Side-chain swaps in a minibinder against the PLK5 POLO box domain

The target was the POLO box domain of mouse inactive serine/threonine-protein kinase PLK5.

Target sequence: WAPKWVDYSLKYGFGYQLSDGGSGVLFRDGSHMALRPQGGHVSYQPDQGTLWTFTLRDVPSPLRAKLAVLRLFACYMQR

Starting binder: SLSDRDQYKAANLHGRIFRRLRKEMKRPIIAYIEDLPNGIVELSVRIRGLSPKERRLFKRLGREVAKELGLSWYIDKNGTLRFRIKKSELN

Here is the predicted structure of the unmutated complex.
């Protein structure tokens, strides 16, 4: 079940799940990204910065790699 | 549901719990955050497939982390460590 989960947490950061089905990652650079359970909305907060909210379609290109990591954590933690 | 600010603060605190446990536990740690009634946030962690020796270590580490961070805690019937804090006490 956990072929690479340890590597992901060491490489990328701390991932967690919410009871409502949402999920989030606290990245090693101090930034945080979270996915809402029912909507296609992503919140992002750089370390000591402003909170931003995007739809999945509107996630800026520089943040797409972090979104991919968040989805990976969400997938593994559900199982 | 948690506000975005409270979720961020809760994630930071839970990250400190995770890092402390990760030093000793070499198995995947599954982490949850739950918004409870009365302004309480629960931070929980689960590890599957622990041996009896590993389970004793896990419980001991949970107790130590809770003391270091000033959190109430318990271990449930399924072996999940659960830590609780008031939202008003999140940093």
């Amino acid at each position: 079940w956990a072929p690479k989960w340890v590597d992901y947490s060491l490489k990328y950061g701390f991932g967690y799940q919410l009871s409502d089905g949402g999920s989030g990652v606290l990245f090693r650079d101090g930034s945080h990204m979270a996915l809402r359970p029912q909507g296609g909305h992503v919140s992002y907060q750089p370390d000591q910065g402003t909170l931003w909210t995007f739809t999945l379609r509107d996630v800026p290109s520089p943040l797409r790699a972090k979104l991919a990591v968040l989805r990976l954590f969400a997938c593994y933690m559900q199982r | 549901s948690l506000s975005d600010r409270d979720q961020y603060k809760a994630a930071n605190l839970h990250g400190r719990i995770f890092r402390r446990l990760r030093k000793e536990m070499k198995r995947p740690i599954i982490a949850y955050i739950e918004d409870l009634p009365n302004g309480i946030v629960e931070l929980s962690v689960r590890i599957r497939g622990l041996s009896p020796k590993e389970r004793r270590l896990f419980k001991r580490l949970g107790r130590e982390v809770a003391k270091e961070l000033g959190l109430s805690w318990y271990i449930d019937k399924n072996g999940t460590l659960r830590f609780r804090i008031k939202k008003s006490e999140l940093n």

Every structure and effect on binding described here was predicted by computation, not measured.

Trial 1. The starting binder, the first baseline, received Tyr8Pro + Asn12Arg + His14Leu in its first helix. Tyr8 had touched target His32 and Gln45, Asn12 target Leu26, and His14 target Phe14. Predicted affinity hardly moved. Those contacts persisted and Leu14 added target Tyr16, suggesting tolerant positions.

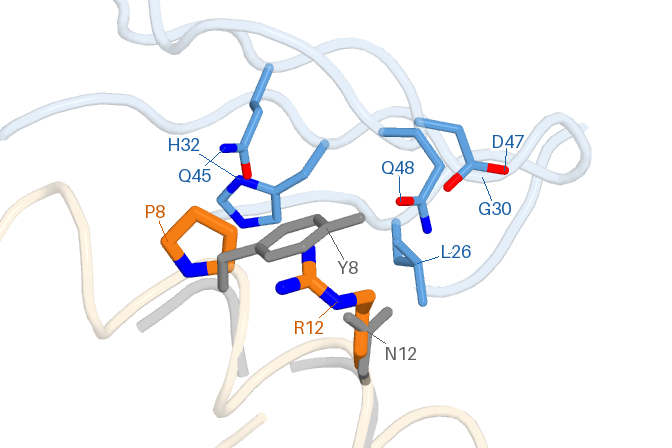
Tyr8Pro + Asn12Arg, with old side chains gray, new ones orange, and target residues, including Leu26, His32 and Gln45, blue. Here and below, any dashes link polar atoms that lie close in one sampled model; the discussion ignores those that don't recur across predictions.

Trial 2. Tyr8Pro + His14Ala + Phe18Gln replaced the tyrosine beside target His32 and both rings against target Phe14. The calculation strongly disfavored it. Pro8 lost target Gln45, while Ala14 and Gln18 still reached target Phe14. Since positions 8 and 14 had tolerated change, losing the ring at 18 was the likeliest cause.

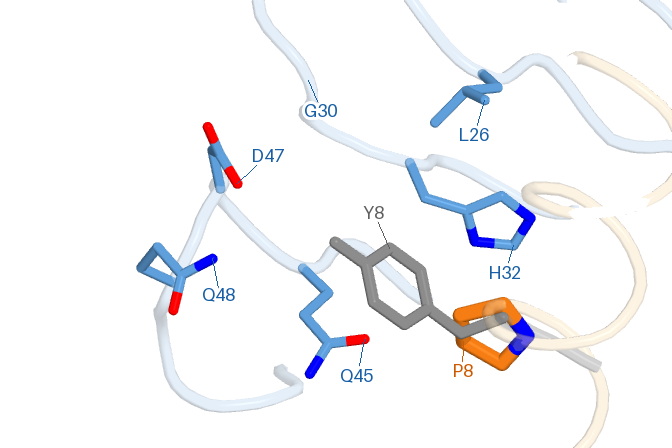
Tyr8Pro beside target Leu26, His32 and Gln45.

Trial 3. His14Leu + Phe18His + Ile30Pro altered the same pair at target Phe14 and a first-strand residue touching target Trp1. The prediction was essentially unchanged. Leu14 and His18 both met target Phe14, whereas Pro30 had no lasting partner. Histidine may have supplied the flat ring that glutamine lacked.

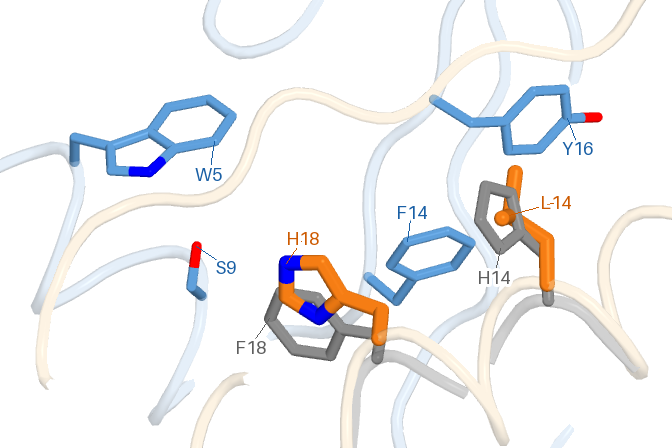
Phe18His + His14Leu near target Phe14 and Tyr16.

Trial 4. Gln7Val + Tyr8Ala + His14Ala shortened three helix residues. Gln7 had hydrogen-bonded to target Tyr16 and touched Leu18; the others lay against target His32, Gln45 and Phe14. The variant came out level in the prediction. Val7 kept the packing without the hydrogen bond, Ala8 lost target Gln45, and binder Asp4 bonded to target His41, perhaps compensating.

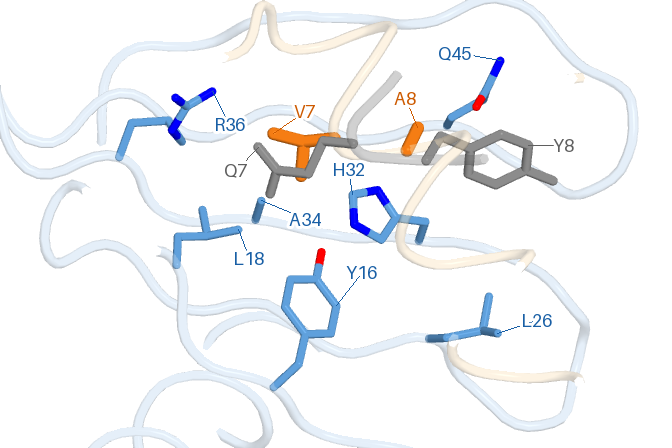
Gln7Val + Tyr8Ala among target Tyr16, Leu18, His32 and Gln45.

Trial 5. Phe18Val + Ala31Leu changed two neighbors of target Phe14. Ala31, on the first strand, also touched target Tyr16 and paired backbones with target Gln17. Predicted affinity fell sharply. The binder could not be placed reliably, so crowding by leucine and loss of the ring remained only possible explanations.

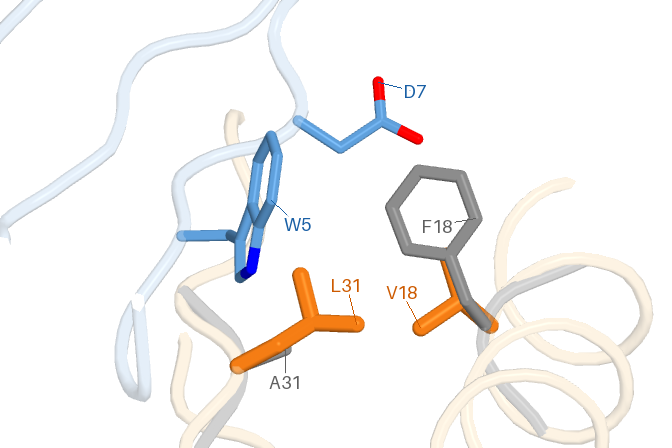
Ala31Leu + Phe18Val with target Trp5 and Asp7, the old binder overlaid on the new pose.

Trial 6. In Asn12Ile + Ile29Tyr + Ile33Leu, Asn12 had contacted target Leu26, loop residue Ile29 had grazed target Trp5, and strand residue Ile33 had rested on target Tyr16 and Leu18. The calculation showed no real preference. Ile12 and Leu33 kept those partners, and Tyr29 stayed peripheral. Leu33 also retained backbone hydrogen bonds to target Gln17 and Ser19, consistent with a conservative swap.

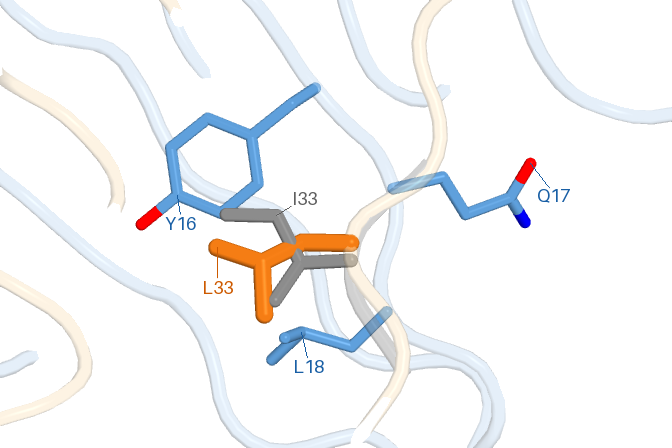
Ile33Leu alongside target Tyr16, Gln17 and Leu18.

Trial 7. Asn12Arg + Phe18His + Tyr32Val replaced residues touching target Leu26, Phe14 and Gln17, respectively. This design was predicted to bind more tightly and became the baseline. Those contacts remained, and Val32 also reached target Ser19. The first two swaps had appeared in neutral trials, so valine, whose branched shape suits strands, plausibly contributed, though it was never tested alone.

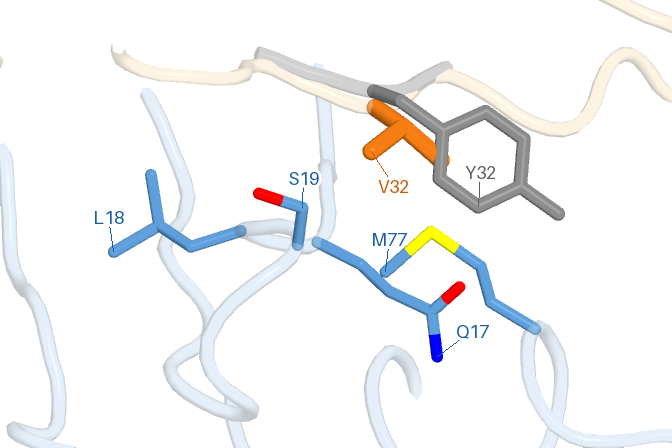
Tyr32Val near target Gln17, Ser19 and Met77.

Trial 8. Tyr8Ala + Gly15Asn removed the ring against target His32 and Gln45 and replaced a helix glycine that skimmed target Phe14. The pair came out slightly ahead in the prediction and was carried forward. Ala8 kept target His32, while Asn15 lay against target Phe14 and Leu26, possibly filling a small gap.

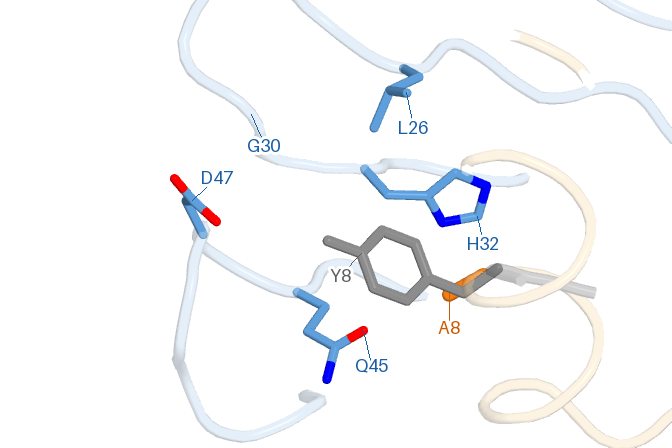
Tyr8Ala with target Leu26, His32 and Gln45.

Trial 9. Gln7Glu + Asn15His + Glu34Asp changed the glutamine bonded to target Tyr16, the asparagine against target Phe14 and Leu26, and a strand residue touching target Ser19. The set was predicted to diminish binding. Nevertheless, Glu7 gained a salt bridge to target Arg36 and Asp34 a hydrogen bond to target Ser19. Stripping water from Glu7 may have been costly, or His15 may have displaced binder Arg12, which lost target Leu26.

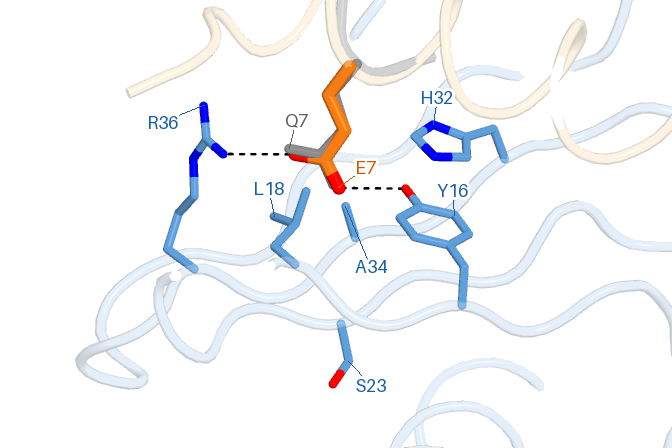
Gln7Glu among target Tyr16, Leu18 and Arg36.

Trial 10. Gln7Val + His18Phe + Glu34Asp revisited the residues at target Tyr16, Phe14 and Ser19, respectively. Predicted affinity rose, making this the baseline. Val7 sat against target Tyr16 and Leu18, Phe18 met target Phe14, and Asp34 hydrogen-bonded to target Ser19. Binder Asp4 and Arg12 gained bonds to target His41 and the Gly30 backbone, respectively. Nonpolar packing and these bonds probably worked together, but no swap was isolated.

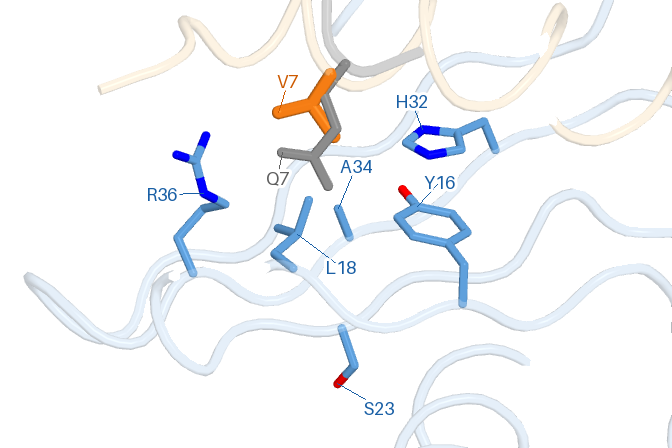
Gln7Val beside target Tyr16, Leu18 and Ala34.

Trial 11. Ala11His + Ile33Val enlarged a helix residue resting on target Tyr16 and shortened the strand residue against target Tyr16 and Leu18. The variant came out far behind in the prediction. No dependable arrangement of the complex emerged. Histidine may not have fitted the space occupied by alanine, or valine may have left a cavity.

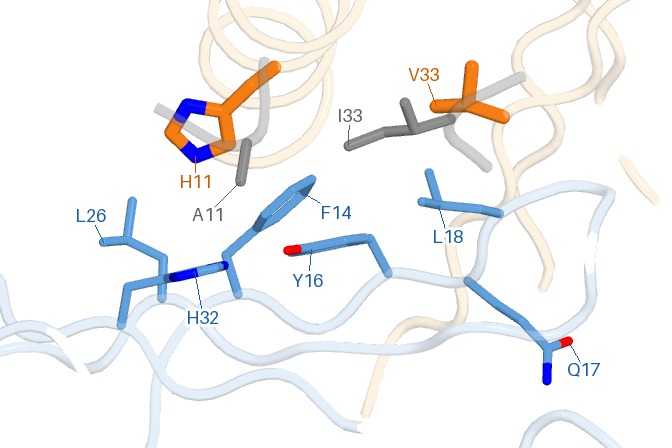
Ile33Val + Ala11His near target Phe14, Tyr16 and Leu18.

Trial 12. Val7Trp + Ile33Met + Asp34Thr exchanged two residues covering target Tyr16 and Leu18 and the aspartate bonded to target Ser19. It was predicted to bind much more weakly. Trp7 reached further, to target His32, Ala34 and Arg36, but Thr34 lacked aspartate's hydrogen bond, and binder Asp4 lost target His41 and Ser43. The bulky indole may have disturbed the nearby polar contacts.

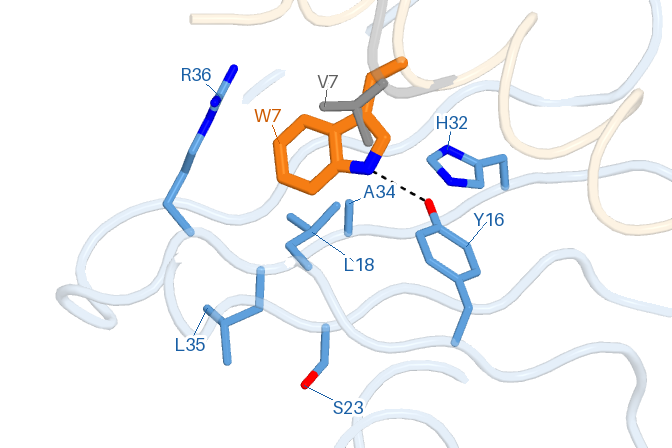
Val7Trp among target Tyr16, Leu18, His32, Ala34 and Arg36.

Trial 13. His14Trp + Phe18Leu + Arg48Trp changed both rings at target Phe14 and a loop arginine bonded to the backbone of target Arg79. Predicted affinity fell steeply. The modelled placement was too uncertain for contacts to explain why, although the result fitted a preference for a ring at binder position 18.

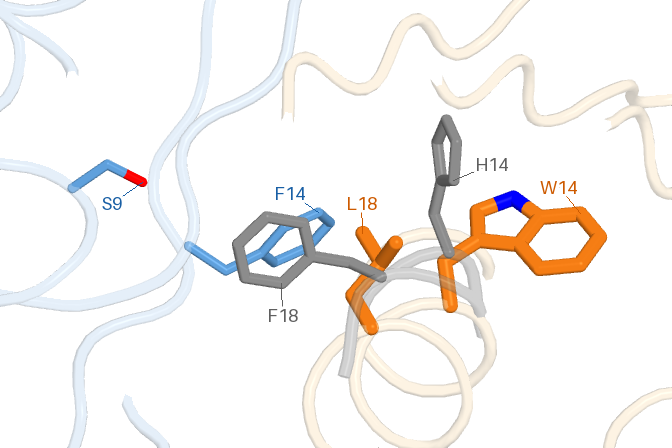
Phe18Leu + His14Trp with target Ser9 and Phe14.

Trial 14. Ala31Tyr + Val32Tyr put large rings on the strand, where Ala31 had touched target Phe14 and Tyr16, and Val32 target Gln17. The pair was disfavored by the calculation. Both tyrosines kept those partners, but binder Phe18 lost target Phe14 and Asp34 its bond to target Ser19, suggesting that the added bulk pushed neighbors aside.

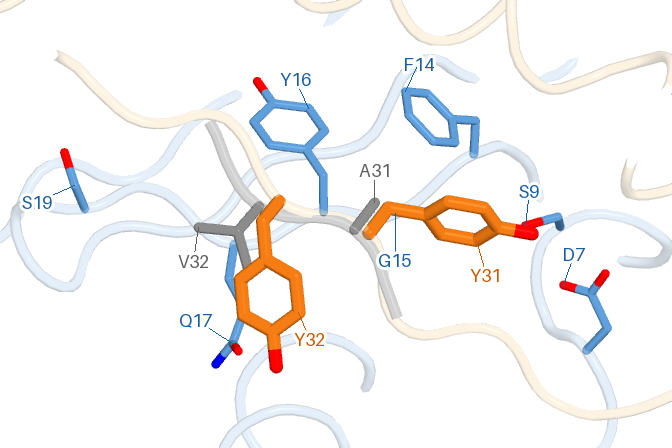
Ala31Tyr + Val32Tyr alongside target Phe14, Tyr16, Gln17 and Ser19.

Trial 15. Arg5Glu + Val7Glu + Phe18His altered the helix, where Arg5 had brushed target Gln45 and Leu51, Val7 had covered target Tyr16 and Leu18, and Phe18 had met target Phe14. The swaps were predicted to diminish binding greatly. Glu7 again formed a salt bridge with target Arg36, while the bonds to target His41 and Gly30 disappeared. As in trial 9, a charge may have suited this largely nonpolar patch poorly.

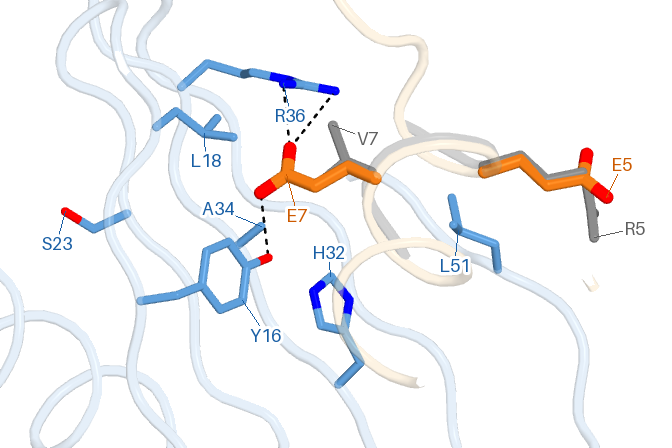
Val7Glu + Arg5Glu near target Tyr16, Leu18, Arg36 and Leu51.

Trial 16. Arg5Glu + His14Met + Asn15Gly replaced the arginine skirting target Leu51 and two residues against target Phe14. Predicted affinity held about steady, and the baseline stayed. Met14 kept target Phe14, Glu5 and Gly15 made only glancing contact, and binder Arg12 gained bonds to the target backbone at Gln45 and Pro46, perhaps offsetting the lost packing. Glu5 therefore seemed an unlikely main cause of the preceding result.

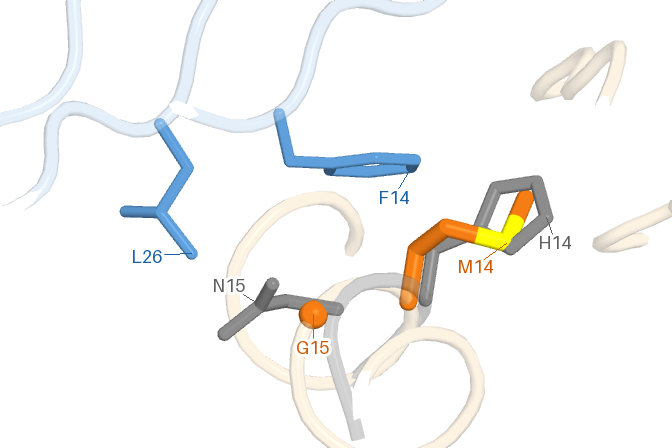
Asn15Gly + His14Met beside target Phe14 and Leu26.

The best design overall came from trial 10 and finished far ahead of the start in the prediction, with a confidently modelled interface. It carried Gln7Val + Tyr8Ala + Asn12Arg + Gly15Asn + Tyr32Val + Glu34Asp.

Final binder: SLSDRDVAKAARLHNRIFRRLRKEMKRPIIAVIDDLPNGIVELSVRIRGLSPKERRLFKRLGREVAKELGLSWYIDKNGTLRFRIKKSELN

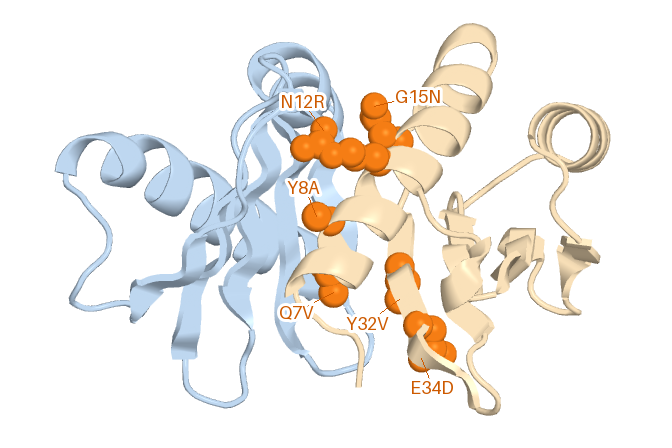
The final complex, with the target pale blue, the binder pale orange, and side chains that differ from the start as orange spheres.

The predictions favored a binder whose helix and strand together covered target Phe14, Tyr16 and Leu18, with the backbone of binder residues 31 and 33 pairing with target Gln17 and Ser19. The preferred binder core had small alanines at 11 and 31, compact nonpolar valine at 7, isoleucine or leucine at 33, and an aromatic ring at 18. Around it, Val32 lay against target Gln17, Asp4 engaged target Arg36 and His41, Arg12 bonded to target Gly30 and Gln45, and Asp34 bonded to target Ser19. Binder positions 8 and 14 accepted varied side chains.

The calculation disfavored designs with glutamate or tryptophan at 7, larger residues at 11 or 31, or no ring at 18, although each of these swaps came with others. An added salt bridge or broader contact did not by itself raise predicted affinity.